# Fitting a nanobody to an acidic surface of TsgA13

The surface this nanobody covers is a patchwork of helices, short strands and loops, with acidic side chains scattered among small hydrophobic patches. It belongs to TsgA13, a putative ABC transporter glucose-binding protein from Haloferax volcanii.

Target sequence: TGGDTGDTDDTEASETTASEGTTSGTTTGDVETTDGGGPSEGETVNAAWVYISEIGDLGWSWAHDQARQAVDEQYDWLETEYTEAVAPSDSERVFEQYAQGDVDVIFGTTFGYQDPMYAVAEDYPDTVFEHATGYRTRENMGRYMGRIYEPRYLAGQATGMVTENNTIGYVAAFPIPEVVRSINAMALGARSVNPEATFKVRWVNAWFDPPTAREAANALIDEGCDVIAQEQDSPAAVRAASDAGVWTSGYNAPMGQFGGENYLISPIWDWTEFYGPTLESLHEGSWEADAFWGGMETGVPMLDEWGPNVSQEVKDQVAATEEQILNDELDVWAGSAFEGESDEFLFQEMSSFVEGVEGEVPS

Starting nanobody: EVQLVESGGGLVQPGGSLRLSCAASGFTFRSYHMYWVRQAPGKGLEWVSEISTGGSLTKYPDSVKGRFTISRDNAKNTLYLQMNSLRPEDTAVYYCARGSTYYKWGSGTFDYRGQGTLVTVSS

Here is the predicted structure of the unmutated complex.
């Protein structure tokens, strides 16, 4: 369960603190741990987040920072800080600055931080590192990502059911496995309920570029797409679709206010479900480097609220499929070229489109 | 339709324990943070606990902190409240409630509640 460990054992914490705890009723002379001689509980954990973009943009960095704020409020033993708008080329310096200071754990939140963080982790073995979206680890460096392709598949079903032109536009970031995986899952979802559905993709070649994302969305609409999905760190494509009266699905954050009457639903992130347990494990001294790859069952990847004009038929179809995903009864990749591929392949190597996505992934 | 069905209430002596359950249906349970709230005789509703969608975050008011534990099982669409060290002032009807804000932690509001289960703490 959540919260201070205790969740089971009640205890602890403190409430508080030290455990919770505990701890101090104790008067001054009692600095010793209470049971068993293990690591002292109740030590402050100093945690830092390094973000690729500004936290106010309702995108990827925003979603991570919402979780930072939530854990900061939740745990009295936790001190948090962050540095935003850190380009990958500057990130090694930022990681080193944190590792040289009082920081116990550093979260690097974008793919381009992988090699800089990997290098710094070697030089600072007493500091913990966690890297979102990457594939490299060390004894003191874990990695984490969510299977966003699961809610992408579900949002895809919704797009397939509402399209009248059978043509869905996708405003994409970069042609890397992460993005290709999302496009493919959305297409498979749409085609699971509408075999006629096709996807047209436009690459922005940036995670955050609202003018270019809007232009891409409008171009897709001009090409006949009557549903616009996107993978960007802003709501710009959703706004463009809404302005044009076209169905739209966003990403990262709830976007109903931007999609208005044409809003469908969005895959979004709740990183509290990863950061909470991870920070608790650090506080308890049980943290180990791992490769977190959580699906909808973890609560990390999820769907936001349905738009106001989405039919009950669409909602019922998506709910039924979601239940199958949660019960391990649905393989998103079944029947596709990627059926049977390992998690490692899906994470690192997917570089081609499934049937129904027009064109080829740029090389 | 949204349904929340509480169970597990009863009569218990001070210092005792009870475990409440809430079976949820008619909505995507795992996508909502959930509450336990209670209403003592002649009083308004009081929140008792809140749990995040995946269960990693919980909140309690000072009156129950350390004695009550909220938990959830998303595979079974069930919310729980473990109540220990019960006191006469815990006597109330306990309601399971769904958060009204889809994913925002800490909003403090809810839109549906069940029929409730009565907990009486008396010697």
């Amino acid at each position: 369960t959540g919260g201070d460990t205790g969740d089971t054992d009640d205890t602890e914490a403190s409430e508080t603190t030290a455990s919770e705890g505990t701890t101090s009723g104790t008067t001054t002379g009692d600095v010793e741990t209470t049971d068993g001689g293990g690591p002292s509980e109740g030590e402050t954990v100093n945690a830092a987040w390094v973000y690729i973009s500004e936290i106010g943009d309702l995108g990827w960095s925003w979603a991570h920072d919402q979780a930072r704020q939530a854990v900061d409020e939740q745990y009295d033993w936790l001190e948090t800080e962050y540095t935003e708008a850190v380009a990958p080329s500057d990130s090694e310096r930022v990681f080193e600055q944190y590792a040289q200071g009082d920081v116990d754990v550093i979260f690097g939140t974008t793919f381009g931080y992988q090699d800089p963080m990997y290098a710094v982790a070697e030089d600072y073995p007493d500091t913990v590192f966690e890297h979102a979206t990457g594939y490299r680890t060390r004894e003191n460096m874990g990695r984490y990502m969510g299977r966003i392709y699961e809610p992408r598949y579900l949002a895809g079903q919704a797009t397939g059911m509402v399209t009248e032109n059978n043509t869905i536009g996708y405003v994409a970031a970069f042609p890397i496995p992460e993005v290709v995986r999302s496009i493919n899952a959305m297409a498979l979802g749409a085609r699971s309920v509408n075999p006629e559905a096709t996807f047209k993709v436009r690459w922005v070649n940036a995670w955050f570029d609202p003018p270019t994302a809007r232009e891409a969305a409008n171009a897709l609409i001009d090409e006949g797409c009557d549903v616009i999905a996107q993978e960007q760190d802003s709501p710009a494509a959703v706004r463009a679709a809404s302005d044009a009266g076209v169905w739209t699905s966003g990403y990262n954050a709830p976007m109903g206010q931007f999609g208005g009457e044409n809003y469908l639903i969005s895959p979004i992130w709740d990183w509290t479900e990863f950061y909470g347990p991870t920070l608790e494990s650090l506080h308890e001294g049980s943290w180990e480097a791992d490769a977190f790859w959580g699906g909808m069952e973890t609560g990390v990847p999820m769907l936001d609220e349905w738009g106001p004009n989405v039919s009950q038929e669409v909602k019922d179809q998506v709910a039924a499929t979601e239940e199958q995903i949660l019960n391990d009864e649905l393989d998103v990749w079944a029947g596709s070229a990627f059926e049977g591929e390992s998690d490692e392949f899906l994470f690192q190597e997917m570089s081609s489109f499934v049937e129904g996505v027009e064109g080829e992934v740029p090389s | 339709e949204v349904q929340l069905v509480e169970s597990g209430g009863g009569l218990v002596q001070p210092g005792g324990s009870l475990r409440l359950s809430c079976a949820a249906s008619g909505f995507t349970f795992r996508s909502y943070h959930m509450y336990w709230v209670r209403q003592a005789p002649g009083k308004g509703l009081e929140w008792v606990s809140e749990i995040s969608t995946g269960g990693s975050l919980t909140k309690y008011p000072d009156s129950v902190k350390g004695r009550f534990t909220i938990s959830r099982d998303n595979a079974k669409n069930t919310l729980y409240l473990q109540m220990n060290s019960l006191r006469p002032e815990d006597t109330a009807v306990y309601y399971c409630a769904r958060g009204s804000t889809y994913y925002k932690w800490g909003s403090g509001t809810f839109d549906y509640r069940g029929q409730g289960t009565l907990v009486t703490v008396s010697s």

All structures and effects here come from computation, with none measured by experiment. Numbering is sequential along each chain and follows no antibody scheme.

At the start, the binder's CDR2 residues Ser52, Thr53, Gly54 and Ser56 hydrogen-bond to target Glu273. In CDR1, Arg30 forms a salt bridge with target Glu322, while CDR3 lays Tyr102, Tyr103 and Trp105 on the surface. Every mutation is in the binder, and each variant is built on the running best and compared with it.

## CDR1 and CDR3 near the target's Glu305 loop

The first variant combines T28I, Y102W and Y112S, for a large predicted gain. In CDR1, Thr28 has no lasting contact, whereas Ile28 rests against target Glu305 and Trp306 and makes a backbone hydrogen bond to Glu305. In CDR3, Tyr102 hydrogen-bonds to the backbone of target Leu303 and Asp304; Trp102 instead covers target Pro254, Ile268 and Met302, a nonpolar patch that plausibly suits its larger ring. CDR3 position 112 stays off the target.

The binder also shifts, bringing its Leu57 onto target Ala70 and its Trp105 onto target Glu73. Better hydrophobic packing is a reasonable explanation, though no single mutation can take the credit. All three are carried forward.

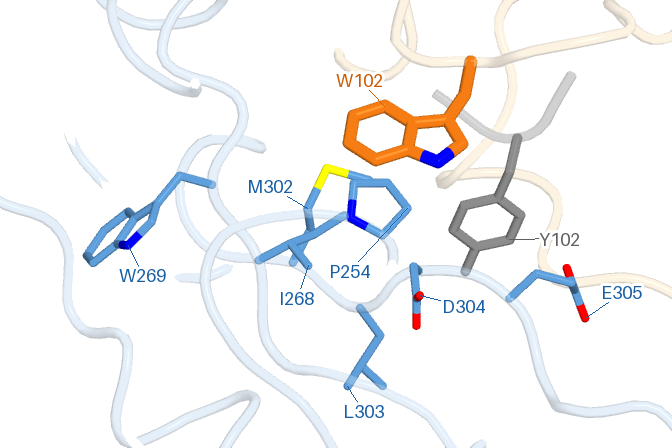
Y102W is shown near target Pro254, Ile268, Met302 and Glu305, with the old side chain gray, the new one orange and target residues blue. Throughout, dashed lines are the polar contacts of just the one model drawn; the text follows the consensus of the predictions, so the two can differ.

S100K, in CDR3, leaves the prediction essentially unchanged. Neither serine nor lysine holds on to the target. A shift adds contacts, including binder Thr53 against target Met302, but removes others, including the hydrogen bond from binder Ile28. These may cancel out, and Ser100 stays.

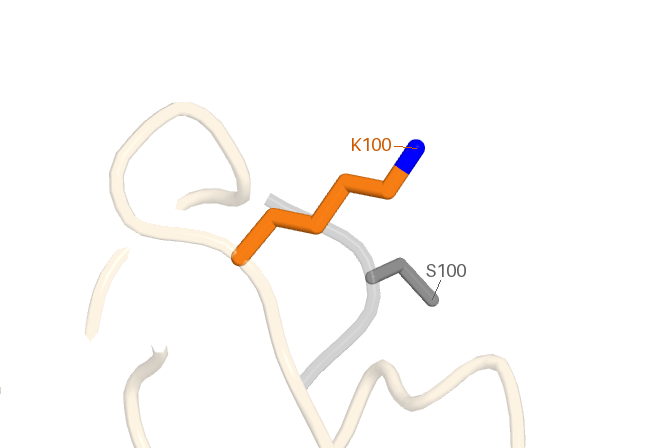
S100K is shown with the old binder laid onto the new pose and no target residue close enough to draw.

## CDR2 around target Glu273

With S56R comes a large predicted loss. Binder Ser56 hydrogen-bonds to target Glu273 and the backbone of Thr272, and fits against Pro277. The arginine variant cannot be placed reliably on the target, so its contacts are unknown. A positive charge looks attractive beside glutamate, but this snug site probably needs the small hydroxyl side chain. The serine is retained.

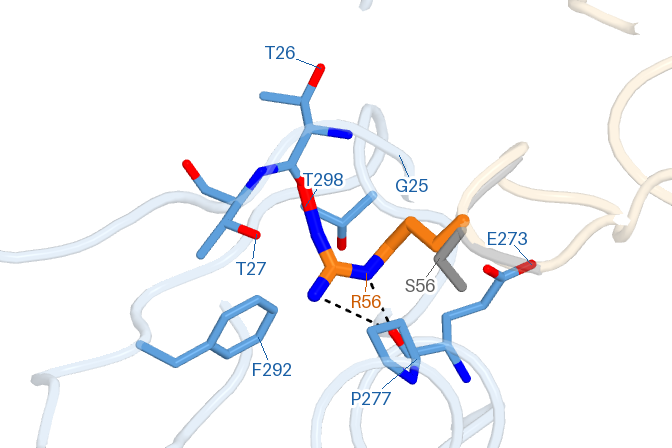
S56R is shown near target Glu273, Pro277, Phe292 and Thr298, with the old binder laid onto the new pose.

S52N produces neither a predicted gain nor a loss. Like serine, Asn52 hydrogen-bonds to target Glu273, and its longer amide also reaches Thr272. Meanwhile the binder moves, losing the packing of its Leu57 on target Ala70 and its Trp105 on target Glu73. That may offset the added bond, and the running best stands.

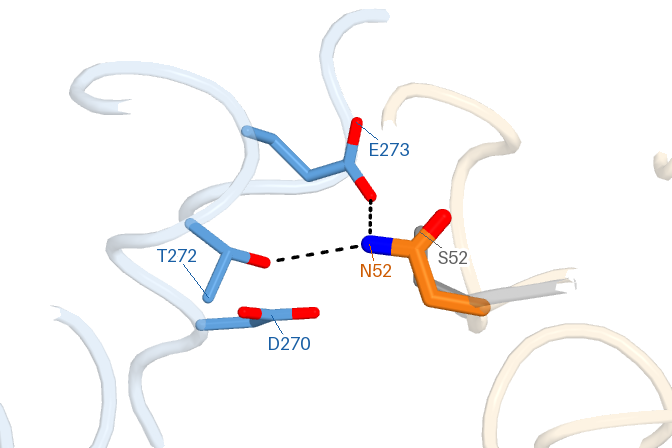
S52N is shown beside target Asp270, Thr272 and Glu273.

## The framework and the rim of the interface

Pairing K65E in the framework with T109D in CDR3 yields a predicted gain. Neither position engages the target steadily, before or after, so direct contacts do not explain it. The pair makes the binder more negative and its pose shifts, which may point to an indirect effect. Both mutations join the running best.

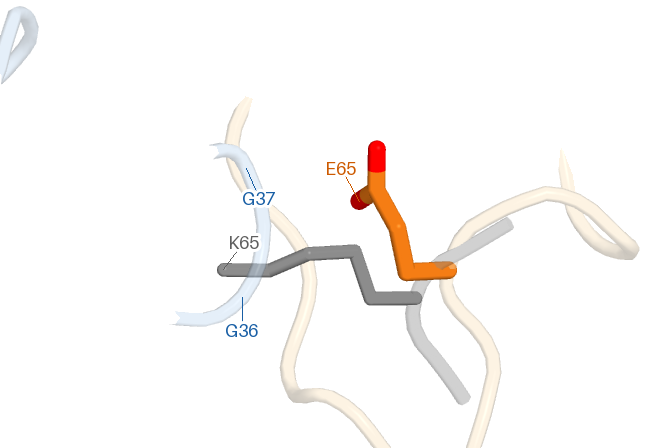
K65E is shown near target Gly36 and Gly37.

The next variant carries H33R in CDR1, P61A in the framework and R98K in CDR3, and the result is a predicted loss. None of these residues, old or new, has a stable target contact. Binder Trp102 leaves target Pro254 and picks up Gln66 as the pose adjusts, but that exchange offers no clear cause. The set is dropped.

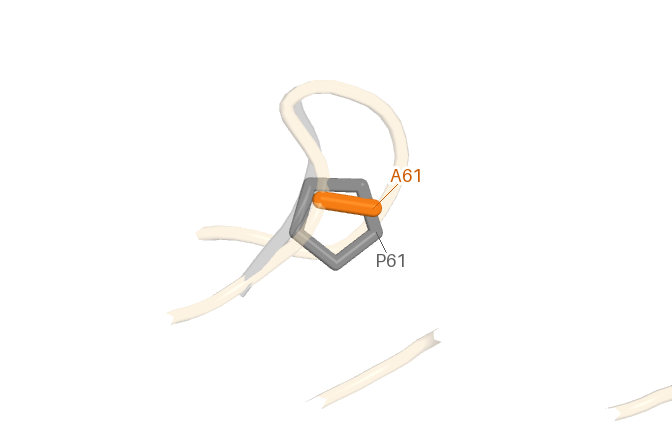
P61A is shown with no target residue near enough to draw.

K59T and G106H together bring a large predicted loss. In the running best, CDR2 Lys59 forms a salt bridge with target Glu73, which CDR3 Gly106 just grazes. The variant has no dependable modelled pose. Threonine cannot replace the lysine's charge or reach, and histidine may crowd a place where glycine fits, so either could be responsible. Neither is kept.

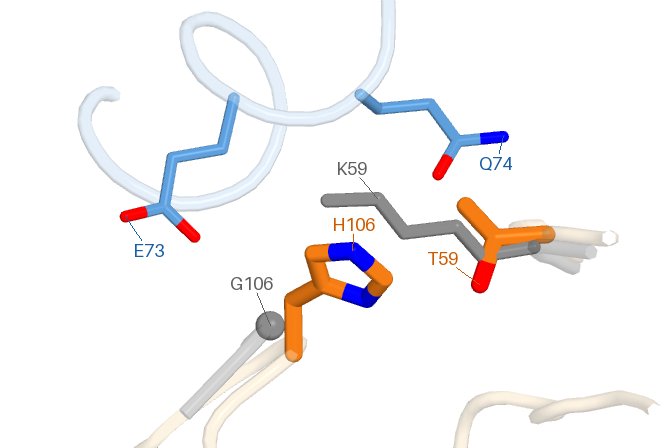
K59T and G106H are shown beside target Glu73 and Gln74.

## CDR3 position 104 and its surroundings

Combining R98K with K104L gives a large predicted loss. Both CDR3 positions lack persistent target contacts in either form, yet the binder settles differently. Its Ile28 loses the hydrogen bond to target Glu305, and its Leu57 comes away from target Ala70 and Tyr75. New packing elsewhere, such as binder Arg30 on target Leu303, apparently fails to compensate. The variant is set aside.

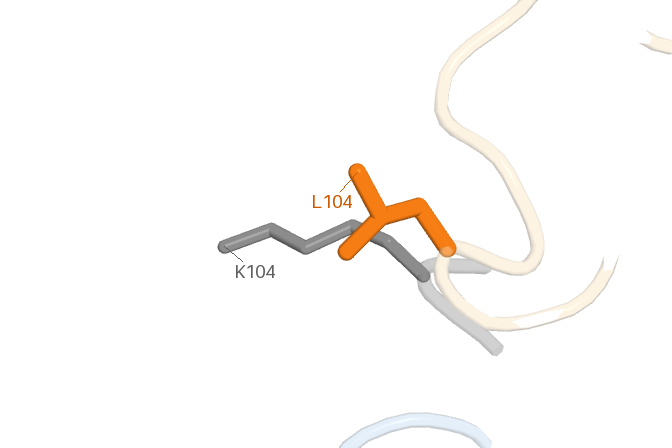
K104L is shown with no target residue within drawing range.

For P61A with K104Q, the prediction stays about level. Neither site grips the target before or after. Binder Tyr103 gains packing on target Pro254 while Trp105 loses it on target Gln74, possibly an even trade. The running best is unchanged.

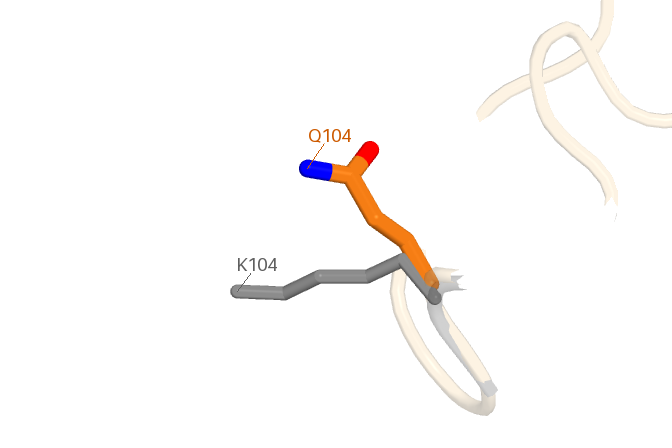
K104Q is shown without target residues, as none lies close enough.

A predicted gain follows when H33R, R98K and K104Q are combined. None makes steady contact, just as before the mutations. Binder Trp102 picks up target Gln66 and lets go of Pro254 and Ile268, much as in the losing H33R, P61A and R98K variant, so the contacts do not account for the gain.

Having K104Q in place of P61A reverses that earlier outcome, which suggests that these supporting residues act in combination, perhaps through loop shape. All three mutations are carried forward.

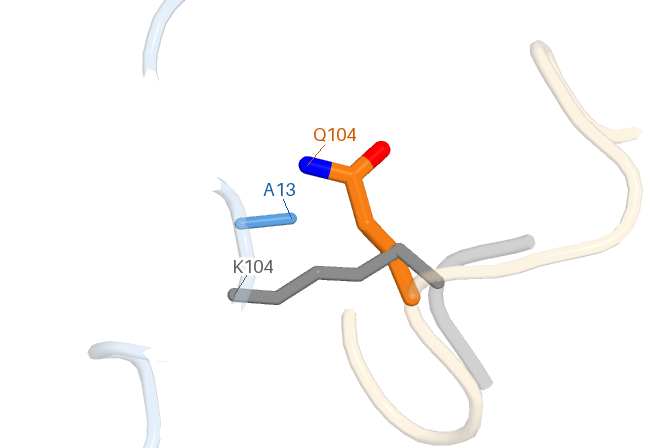
K104Q is shown near target Ala13.

Adding P61A, S100K and Q104L makes no appreciable predicted difference. Positions 61 and 100 remain out of steady contact, and Leu104 only brushes target Gln66, where glutamine had no regular partner. Lys98 and Leu104, earlier part of a large loss, are tolerated here, so their effect seems to depend on the surrounding sequence. These mutations are not adopted.

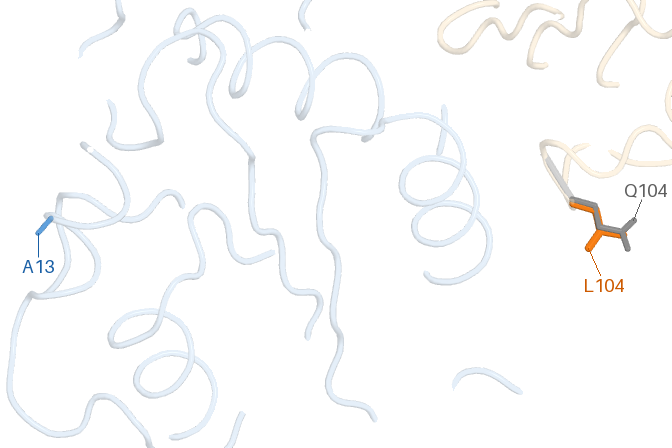
Q104L is shown near target Ala13.

## The contact faces of CDR3 and CDR2

W102F with Y103L results in a large predicted loss. In the running best, binder Trp102 spans target Trp62, Gln66, Asp270 and Met302, and Tyr103 also leans on Trp62 and Gln66. Phe102 keeps Asp270 and Met302 and adds target Ile268, but Leu103 merely skims target Ala70. Binder Ile28 also loses its hold on target Glu305 and Trp306.

The smaller side chains probably cannot bridge the target's helix and strands as the large aromatics do, though their separate effects are unknown. Trp102 and Tyr103 stay.

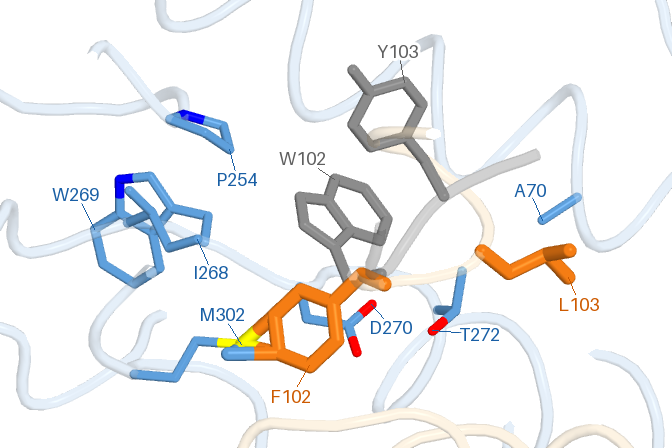
W102F and Y103L are shown among target Ala70, Ile268, Asp270 and Met302.

T53R, in CDR2, causes a large predicted loss. Thr53 hydrogen-bonds to target Asp270 and Glu273 and nestles against Met302, a good match for a side chain with both a hydroxyl and a methyl group. With arginine, no trustworthy pose emerges. As at position 56, bulk probably outweighs any benefit of opposite charge, and the mutation is discarded.

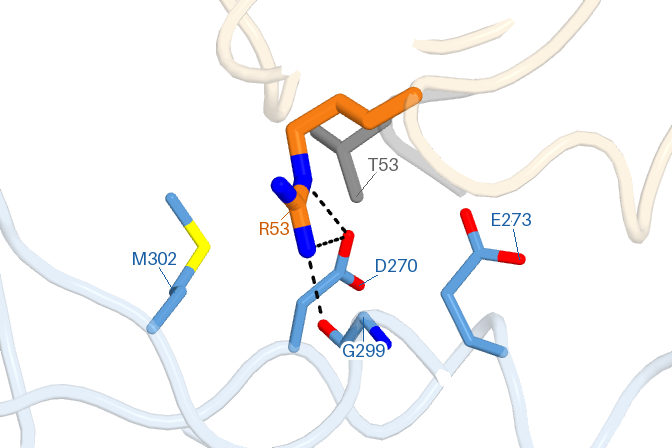
T53R is shown with target Asp270, Glu273, Gly299 and Met302.

The combination of P61A, S100K and T101V shows a large predicted loss. None of these sites contacts the target consistently in either design. Binder Trp102 regains target Ile268, while Ile28 loses its hydrogen bond to target Glu305.

Because P61A and S100K are tolerated alongside Q104L, suspicion falls on T101V, which removes a hydroxyl next to the CDR3 aromatics. It is never tested alone, however, and the contacts leave the size of the loss unexplained. The running best remains.

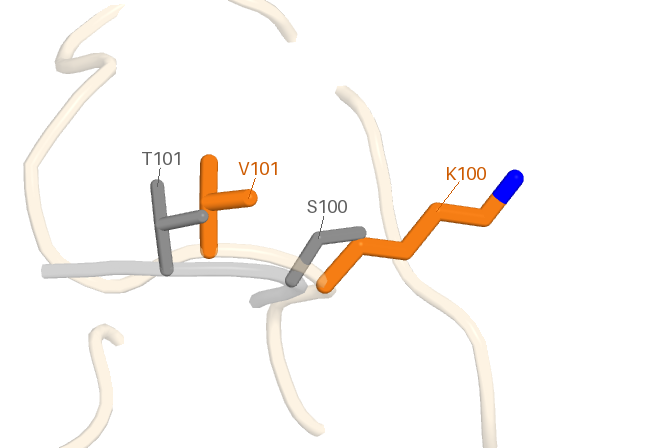
T101V and S100K are shown with no target residue close enough to include.

Putting S52N together with P61A and S100K leads to a predicted loss. Asn52 again adds target Thr272 to the serine's bond with Glu273, but binder Thr53 loses its backbone hydrogen bond to Glu273 and Leu57 slips off target Ala70. Since S52N alone is neutral in an earlier background, the loss may reflect the combination. The variant is not kept.

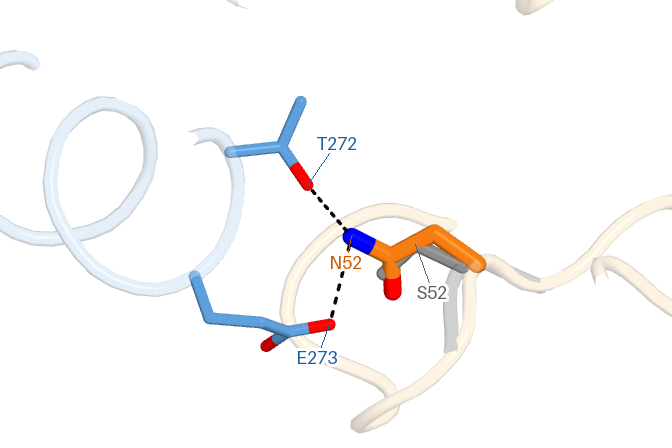
S52N is shown beside target Thr272 and Glu273.

## The whole interface

The overall best design carries T28I, H33R, K65E, R98K, Y102W, K104Q, T109D and Y112S. It shows a large predicted gain over the start, and its interface is modelled with confidence.

Final sequence: EVQLVESGGGLVQPGGSLRLSCAASGFIFRSYRMYWVRQAPGKGLEWVSEISTGGSLTKYPDSVEGRFTISRDNAKNTLYLQMNSLRPEDTAVYYCAKGSTWYQWGSGDFDSRGQGTLVTVSS

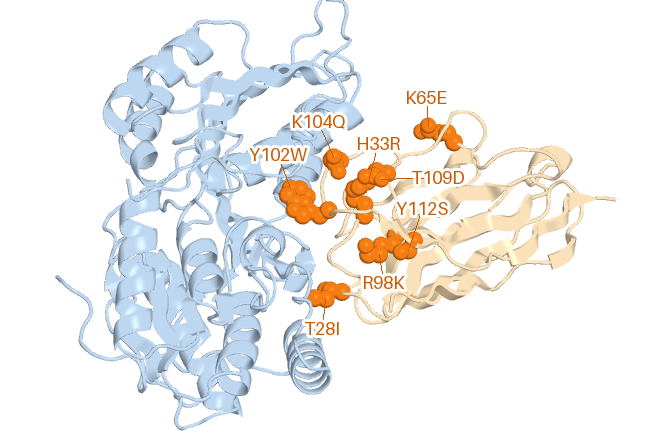
The final complex is shown with the target pale blue, the binder pale orange and side chains that differ from the start as orange spheres.

The predictions favor a compact CDR2 wrapped around target Glu273, with hydroxyl side chains at binder positions 52, 53 and 56 and backbone bonds from Gly54 and Gly55. Beside them, the favored design keeps hydrophobic Leu57 against target Ala70 and Tyr75, and positive Lys59 paired with target Glu73.

In CDR3 they favor large aromatics: Trp102 reaching from target Trp62 to Met302, Tyr103 on target Trp62 and Gln66, and Trp105 along target Ala70, Glu73 and Gln74. CDR1 contributes nonpolar Ile28 against target Glu305 and Trp306, and Arg30 opposite target Glu322.

The predictions argue against arginine at 53 or 56 despite the acidic surface, against shrinking 102 and 103 together, and against pairing the removal of Lys59 with added bulk at 106. Thr101 is probably best left alone, and supporting positions such as 33, 98 and 104 are best judged in combination.